# Nanobody edits against a Pezizomycotina inhibitor I9 domain-containing protein

Target, an inhibitor I9 domain-containing protein from Pezizomycotina (possibly a single domain): MPTYIVTCKDDASPEQVESAKQHAKDQGGKITHEYSLIKGFAVEYPNDAVQTLESHEHIQTVEADQEVRTQ

Starting nanobody, numbered sequentially along the chain: ELQLVESGGGLVQAGGSLTVSCAASGRKLSHFHLAWSRQAPGKERELVAGISHLGSTNYADTVKGRFTISRDNAKNTLYLQMNSLKPEDTAMYYCAAEDFSPSLGPEPKIYWGQGTQVTVSG

Co-folded model of the target and the binder:
């Protein structure tokens, strides 16, 4: 599964960030890192489901890790 | 190896403005999530402002509306513009960079600068 870099919105609460991570897990994703300096996480996620991350209420951006996406 | 050096700190009157800078060498800042943290005497280090590698920003409630984080990738430099300064903003300000890419290793690493002192009198 490709790895995605996910940034949550500035106004997201800690609980809302947790909700975004749980949503990713429910879709078959695996959280690989939780960022310390920004509200966000890295997740291995099915490429065909990435739209469900991008459309999430508390997620601002989703970016594929450049080198992992082509596998 | 990424090195971070803060500068621009000093003594400022309450209500004044100051810009602190963080110059990076060894690696490009565009490969990191970046932040400013501060630590006042006797207090825990607190995150003040962050900027993702794509430019998304976040701020602590105590500085929101007064501080602006920005970066210039061409100059490899992170900035914090501080306006309407208060005595409680007095602290050592630290630049931080978080490696966000799994392809650089299994453990993201955080780099810290040595800090620059900001003192607000008034």
């Amino acid at each position: 599964m490709p790895t995605y870099i996910v940034t949550c919105k500035d106004d997201a609460s800690p609980e809302q960030v947790e909700s975004a991570k749980q949503h990713a897990k429910d879709q078959g994703g695996k959280i690989t890192h939780e960022y310390s300096l920004i509200k966000g996480f890295a997740v291995e996620y099915p490429n065909d489901a990435v739209q469900t991350l991008e459309s999430h209420e508390h997620i601002q951006t989703v970016e594929a890790d450049q080198e992992v996406r082509t596998q | 190896e990424l090195q971070l050096v803060e500068s621009g700190g000093g003594l400022v009157q309450a209500g004044g403005s100051l810009t602190v800078s963080c110059a990076a060498s060894g690696r490009k800042l565009s490969h990191f999530h970046l932040a400013w943290s501060r630590q006042a005497p006797g207090k825990e280090r607190e995150l003040v402002a962050g900027i993702s590698h794509l430019g998304s920003t976040n701020y602590a409630d105590t500085v929101k509306g007064r501080f602006t984080i920005s970066r210039d990738n061409a100059k490899n430099t992170l900035y914090l513009q501080m306006n309407s300064l208060k005595p409680e903003d007095t602290a050592m300000y630290y630049c931080a960079a978080e490696d966000f890419s799994p392809s650089l290793g299994p453990e993201p690493k955080i780099y810290w600068g040595q800090g620059t002192q900001v003192t607000v009198s008034g």

All structures and binding outcomes here were computed rather than measured, and may be mistaken.

## Trial 1: L54Y, E98Y, P108Q

The effect of L54Y, E98Y and P108Q on binding was a probable large impairment. In the parent (the best design so far), binder E98 lay against target Y35, S36 and L37 and hydrogen-bonded to the backbone of the latter two. Binder L54 met target E63, and binder P108 met target H33. The variant could not be placed reliably, so loss of the glutamate's bonds was only a plausible cause.

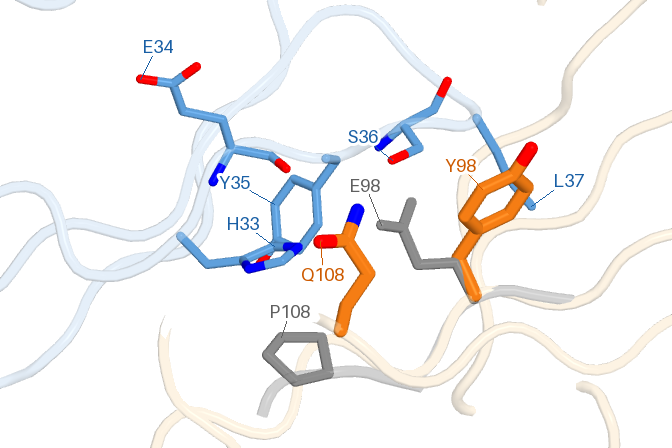
E98Y and P108Q laid onto the parent's pose near target H33 and Y35–L37, with old side chains gray, new ones orange and target residues blue. Dashes in these pictures mark polar contacts in a single prediction; a bond that most other predictions lack is treated as absent in the text.

## Trial 2: G50V, E98Q, P108A, I110Y

For binding, G50V, E98Q, P108A and I110Y presumably made the nanobody inferior to the parent. Binder G50 had grazed target L37 and I38, and binder I110 had grazed target S36. Added bulk there or the lost charge at binder 98 may have hurt, but no dependable pose was available to tell.

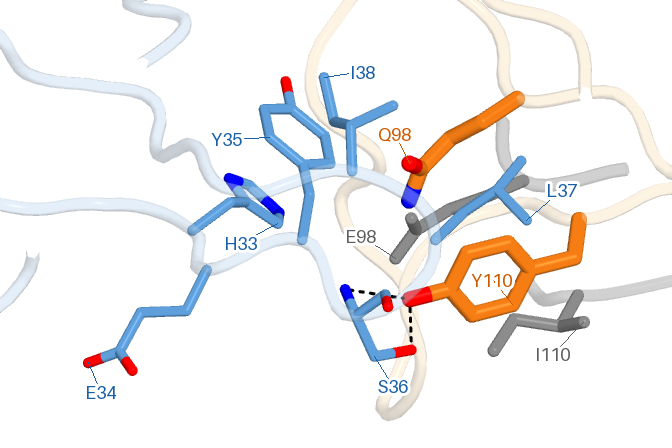
E98Q and I110Y beside target Y35–I38.

## Trial 3: H53Y, N58Y

With H53Y and N58Y included, the binder was expected to underperform the parent. Binder H53 had rested on target I5 and E63, hydrogen-bonding to the glutamate, while binder N58 skimmed target D10 and L37–K39. Tyrosine may have been too large at either site, although the variant's placement was uncertain.

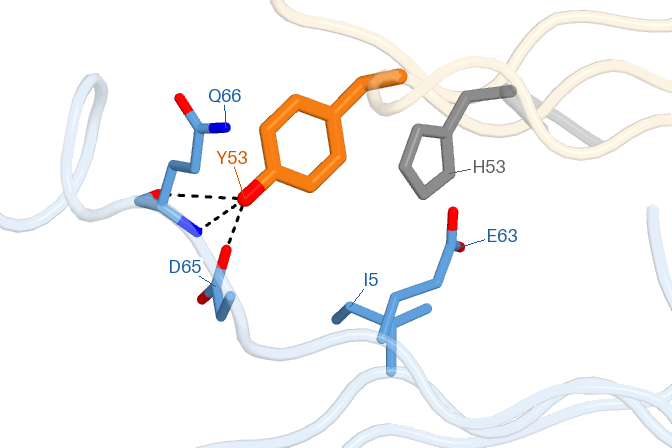
H53Y near target I5 and E63.

## Trial 4: N58Q, L104H

Modeling suggested that, upon N58Q and L104H, the binder gained affinity. Where asparagine had made only glancing contact, binder Q58 hydrogen-bonded to the backbone of target C8 and K39 and packed against target D10, I38 and K39. The extra methylene probably brought the amide within reach. Binder 104 made no lasting contact before or after, which pointed to N58Q without isolating it. Both edits were carried forward.

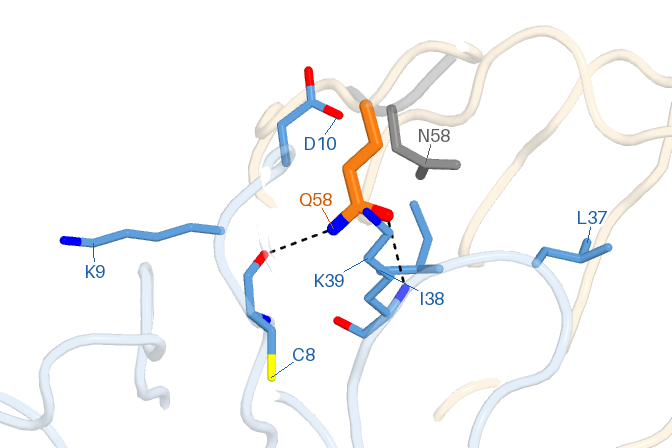
N58Q among target C8, D10, I38 and K39.

## Trial 5: Q58S, D99H

This trial examined Q58S and D99H, and predicted binding was essentially unaffected. Binder S58 lost the glutamine's backbone bonds, and binder H99 only brushed target Y35. Other contacts came and went, with binder F100 reaching target V68 and binder H104 reaching target D65 and Q66, perhaps in compensation. The parent stayed.

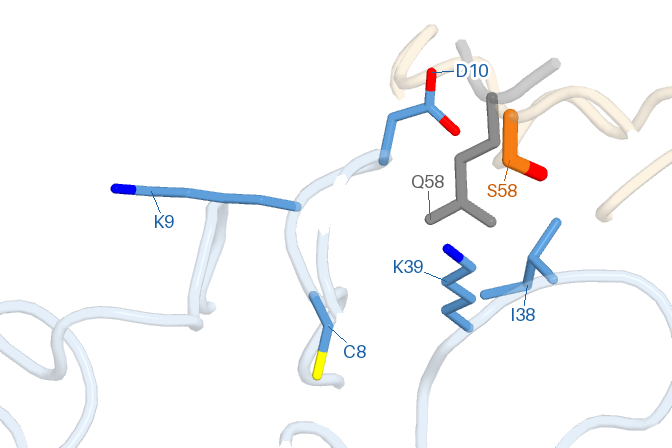
Q58S near target C8, D10 and K39.

## Trial 6: A35L, F100Y

A35L with F100Y amounted to a probable severe impairment of binding. Binder A35 had sat against target L37, and binder F100 against target I5 and Y35. The variant gave no trustworthy pose. One possibility was that leucine filled space that target L37 needed.

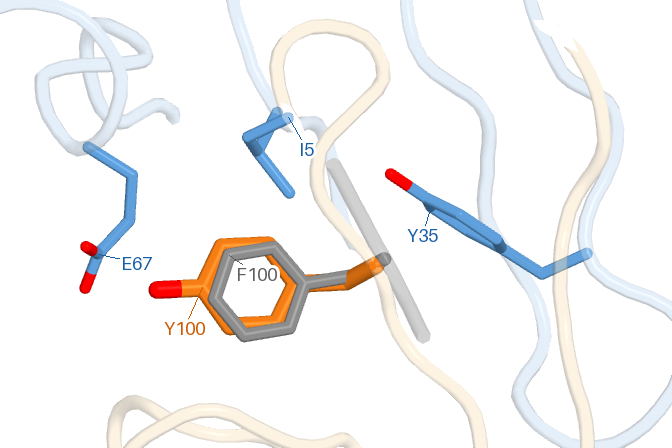
F100Y near target I5, Y35 and E67.

## Trial 7: S56I, F100Y

In terms of binding, S56I and F100Y presumably made the nanobody superior to the parent. Binder S56 had hardly reached target Q60 and T61, whereas I56 packed against target T7 and T61, strand threonines whose methyl groups suit a nonpolar partner. Binder Y100 kept the phenylalanine's contacts with target I5 and Y35. This suggested that S56I supplied the gain, and that A35L had been the trouble in trial 6. S56I and F100Y were both kept.

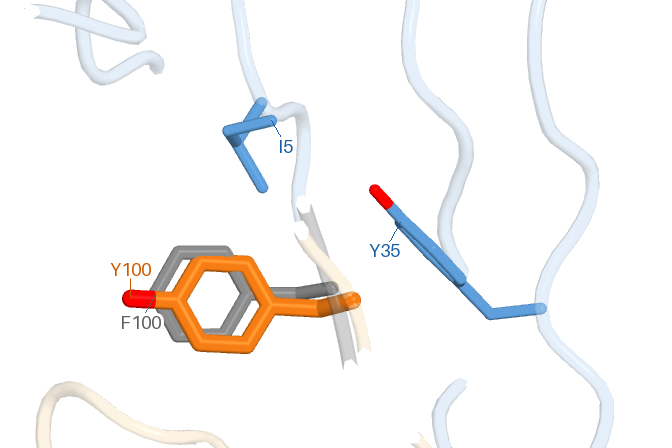
F100Y beside target I5 and Y35.

## Trial 8: I56Y, P108G

Carrying I56Y and P108G, the binder was predicted to track the parent closely. Binder Y56 held on to target T61 and traded target T7 for Q60, so this surface seemed to accept either large side chain. Binder G108 gave up the proline's packing against target H33 and Y35, possibly offset by new hydrogen bonds from binder E98 and S101 to target H33 and D65, respectively. Neither edit was kept.

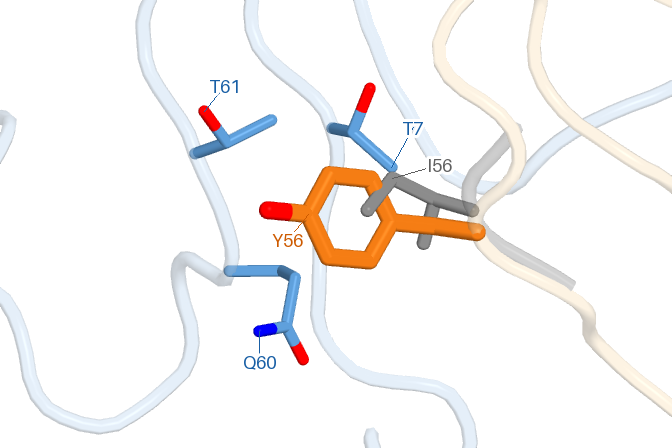
I56Y over target T7, Q60 and T61.

## Trial 9: A35S, Y100W

Upon A35S and Y100W, the modeled binder lost affinity. Binder S35 still met target L37, but put a hydroxyl beside a nonpolar side chain. Binder W100 kept its backbone bond to target Y35 and its contact with target I5, yet neither it nor binder P108 still packed against that tyrosine. Either edit could have been responsible.

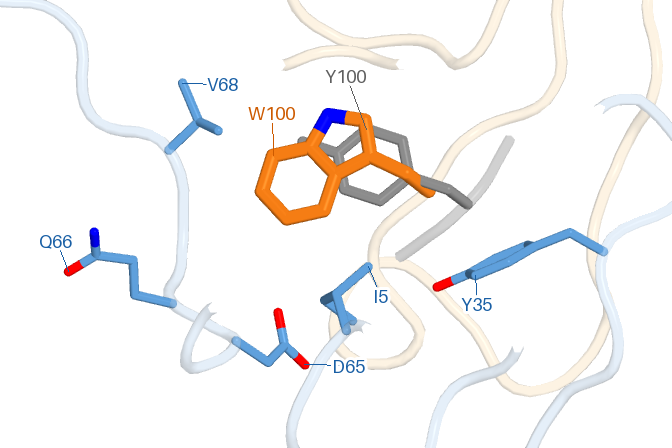
Y100W among target I5, Y35 and V68.

## Trial 10: Y100A, G105L

Y100A and G105L were examined next, and left computed binding about the same. Binder A100 lost the ring's packing against target I5 and Y35 but kept the backbone hydrogen bond to the latter. Binder L105 lost the glycine's bond to target H33. New contacts, including binder S101 with target D65, may have compensated, and the ring at binder 100 appeared dispensable. The parent was retained.

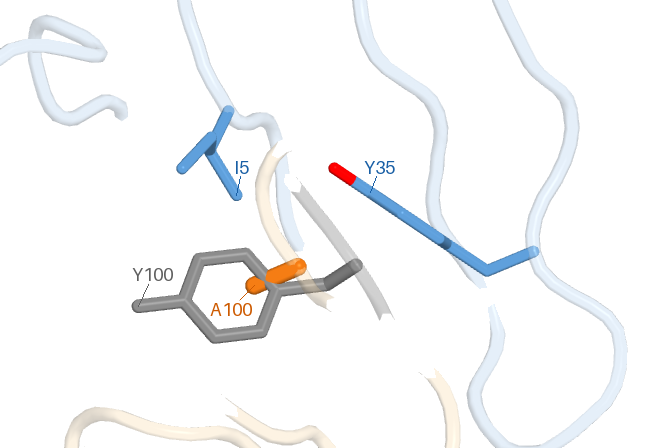
Y100A beside target I5 and Y35.

## Trial 11: H31Y, D99H, I110L

The effect of H31Y, D99H and I110L on binding was a probable improvement. Binder L110 settled against target S36 and L37, where isoleucine had only grazed the serine; branching farther from the backbone may have fitted this loop better. Binder H99 lightly touched target Y35, and binder 31 had no stable contact either way. Elsewhere, binder S101 gained a bond to target D65 while binder H53 lost packing. No edit was isolated, and all three entered the parent.

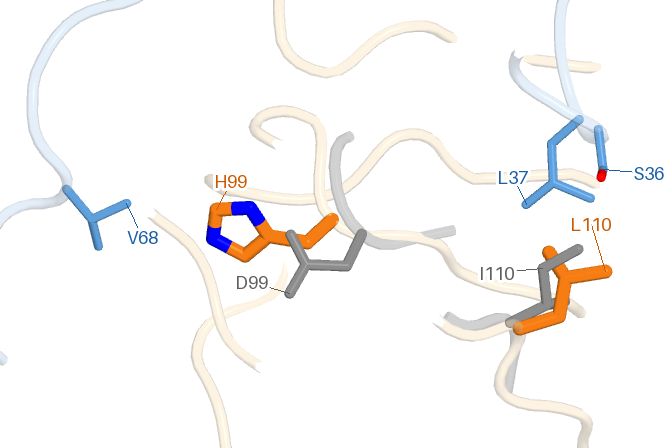
I110L and D99H with target S36, L37 and V68.

## Trial 12: Y31Q, Q58E

Y31Q and Q58E presumably left the nanobody a poorer binder than the parent. Binder 31 stayed out of contact. Binder E58 packed as glutamine had, but lost the hydrogen bond to the backbone of target C8. Glutamate lacks the amide's donor and brought negative charge beside target D10, both likely costs.

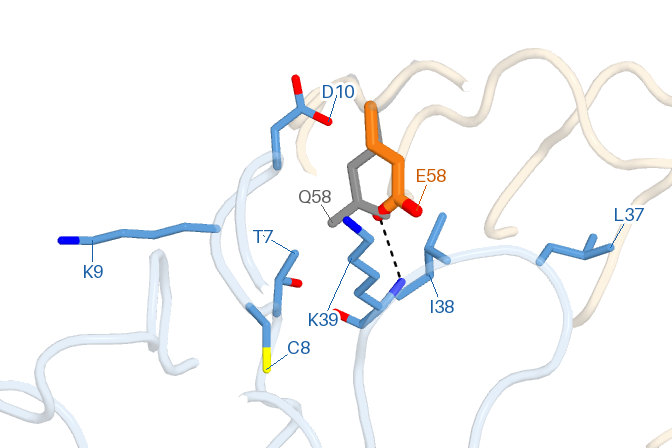
Q58E among target C8, D10 and K39.

## Trial 13: Y31M, E98R, Y100F

With Y31M, E98R and Y100F present, the binder was expected to fall far short of the parent. Binder R98 hydrogen-bonded to target S36 but lost the glutamate's packing and backbone bonds along that loop. Binder F100 matched the tyrosine's contacts, and binder M31 merely brushed target E67. The likeliest cause was therefore the exchange of an acceptor for a long, positive donor at binder 98.

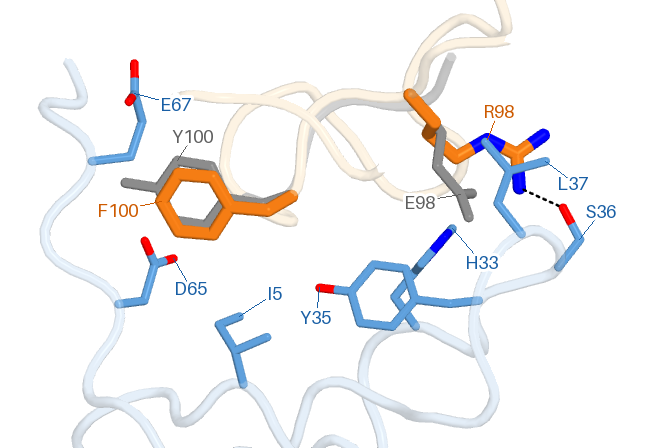
E98R and Y100F near target I5 and Y35–L37.

## Trial 14: K28T, F32Y, Y100A, P108G

Modeling suggested that the binder retained its affinity after K28T, F32Y, Y100A and P108G. Binder 28 and 32 stayed off the target, and binder 108 remained marginal at target H33. Binder A100 lost contact with target I5 but preserved its backbone bond to target Y35. Binder Y31 now engaged target I5, D65 and Q66, perhaps standing in for the missing ring. The edits were not adopted.

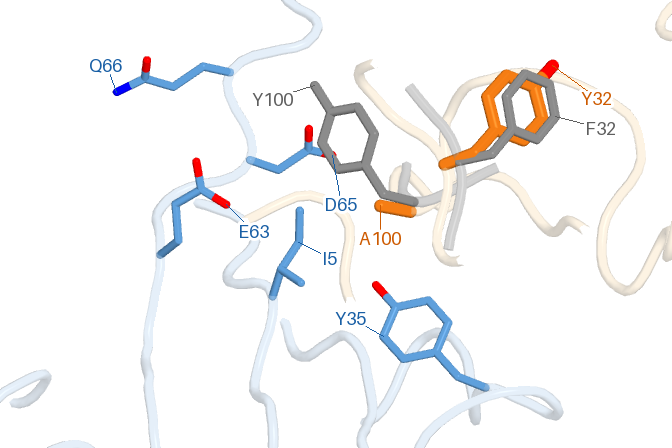
Y100A and F32Y near target I5, Y35 and D65.

## Trial 15: Q58R, A96L

Here Q58R and A96L were examined, and they diminished predicted binding. Binder R58 kept only packing against target K39, with no backbone bonds, although target D10 offered an opposite charge nearby. Binder L96 met target L37 as alanine had, while binder L110 came away from target S36. Since Q58S had shed the same bonds without a clear penalty, excess bulk at either edited site may have contributed.

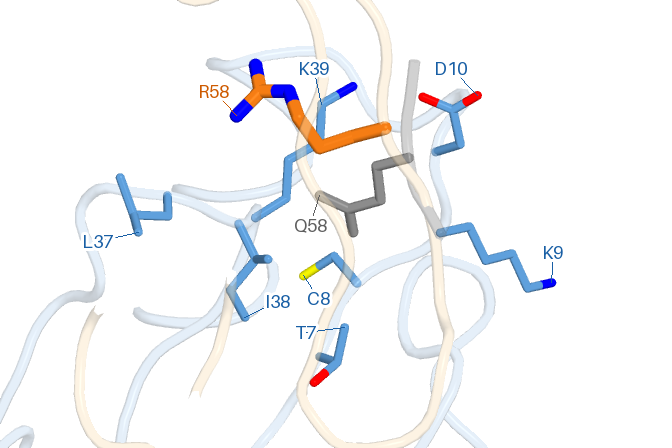
Q58R near target C8, D10 and K39.

## Trial 16: S30R, H53N, Y100A, P108G

Together, S30R, H53N, Y100A and P108G were a probable improvement in binding. The edited positions' contacts did not explain it. Binder N53 kept the hydrogen bond to target E63, binder A100 kept target I5 and Y35, binder G108 stayed marginal, and binder R30 found no regular partner. Smaller side chains may have allowed closer seating, since binder L54, I56 and S101 gained packing against target T61, Q60 and V68, respectively. All four edits were carried forward.

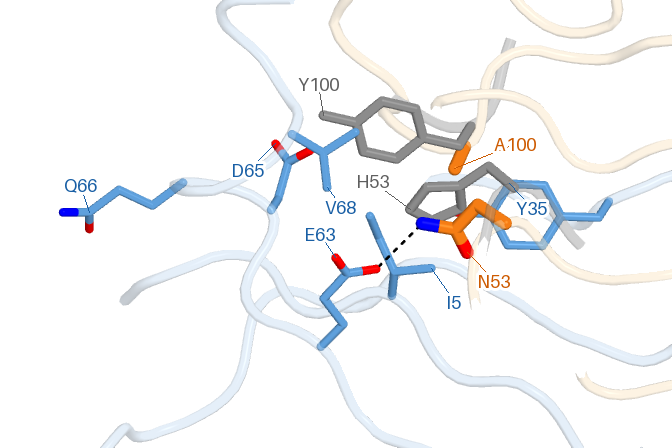
Y100A and H53N near target I5, Y35 and E63.

## Trial 17: Y31T, T57S, S101Y

As a binder, the variant with Y31T, T57S and S101Y was presumably inferior to the parent. Binder Y31 had by now come to lie against target V68 and Q71, hydrogen-bonding to the latter, and threonine lost all of this. Binder Y101 gained contacts around target I5 and E63, but forfeited the serine's bond to target D65 and its packing against target V68 and R69. Either loss could have mattered. Binder 57 still only skimmed target D10.

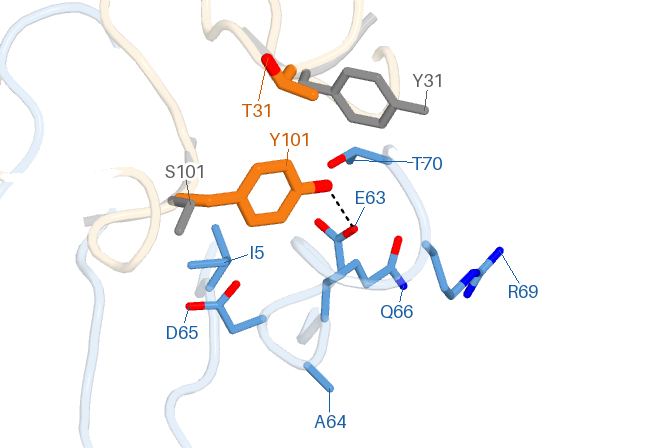
S101Y and Y31T near target I5, E63, D65 and R69.

## Trial 18: R27E, G50R, S101Y, P102E

As long as it carried R27E, G50R, S101Y and P102E, the binder was predicted to underperform the parent badly. Binder R50 formed a salt bridge with target D10, but binder L47 lost target L37, possibly through crowding. Binder E102 gave up the proline's packing against target T3 and A42, binder Y101 again lacked the bond to target D65, and binder E27 lost a faint contact with target Q71. The bond from binder N53 to target E63 also disappeared.

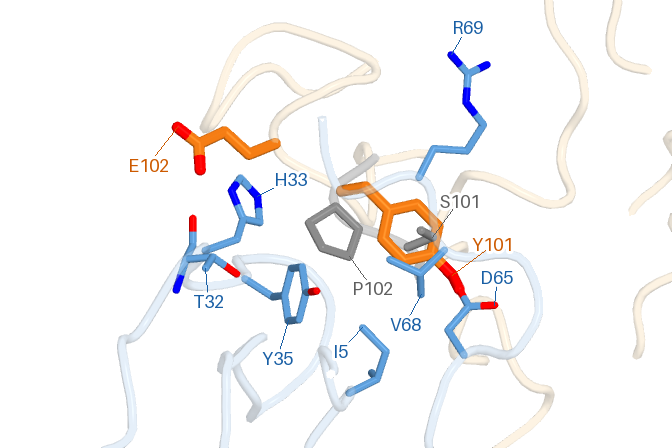
S101Y and P102E near target I5, T32, D65 and V68.

## Trial 19: T57I, S101R

Modeling indicated a large loss of affinity upon T57I and S101R. Binder 57 remained at the fringe of target D10. Binder R101 lay against target D65 without a salt bridge, losing the serine's hydrogen bond and its contacts with target V68 and R69. Binder N53 and L54 also lost target E63 and T61, respectively, suggesting that bulk at binder 101 disturbed the neighboring CDR2.

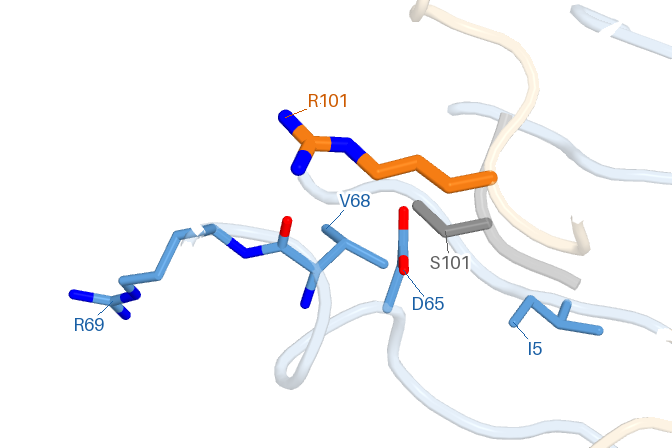
S101R beside target D65, V68 and R69.

## The best design and what the predictions favor

The trial 16 design was the best overall and was predicted to bind far better than the start. It carried S30R, H31Y, H53N, S56I, N58Q, D99H, F100A, L104H, P108G and I110L.

Its sequence: ELQLVESGGGLVQAGGSLTVSCAASGRKLRYFHLAWSRQAPGKERELVAGISNLGITQYADTVKGRFTISRDNAKNTLYLQMNSLKPEDTAMYYCAAEHASPSHGPEGKLYWGQGTQVTVSG

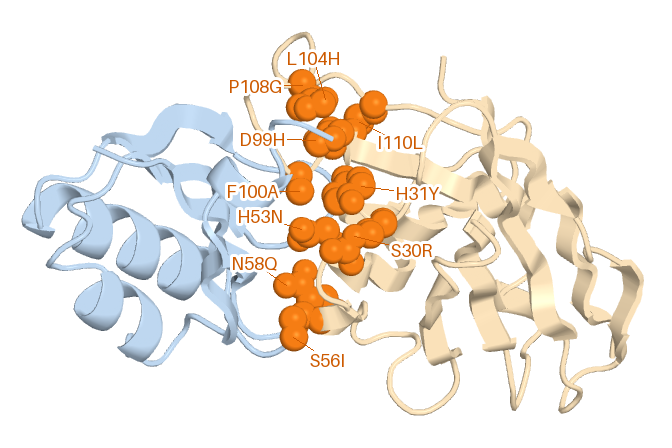
The whole final complex, with the target pale blue, the binder pale orange and side chains that differ from the start as orange spheres.

At the target's Y35–I38 loop, the predictions favored glutamate at binder 98 to bond with the backbone, and a nonpolar seat for target L37 made of binder A35, L47, A96 and L110. Binder 100 bonded to target Y35 through its backbone, so alanine sufficed.

In CDR2, they favored glutamine at binder 58 for the backbone of target C8 and K39, a sizable hydrophobic residue at binder 56 over target T61, and a compact hydrogen-bonding residue at binder 53 for target E63. Toward the target's D65–Q71 end, they favored a small serine at binder 101 and tyrosine at binder 31, with binder P102 resting on target T3 and A42.

The predictions argued against replacing binder E98, enlarging binder 35, 50, 96 or 101, and placing a charge at binder 58, although each warning came from combined edits. Fit and hydrogen-bond geometry appeared to count for more than added bulk or opposite charge.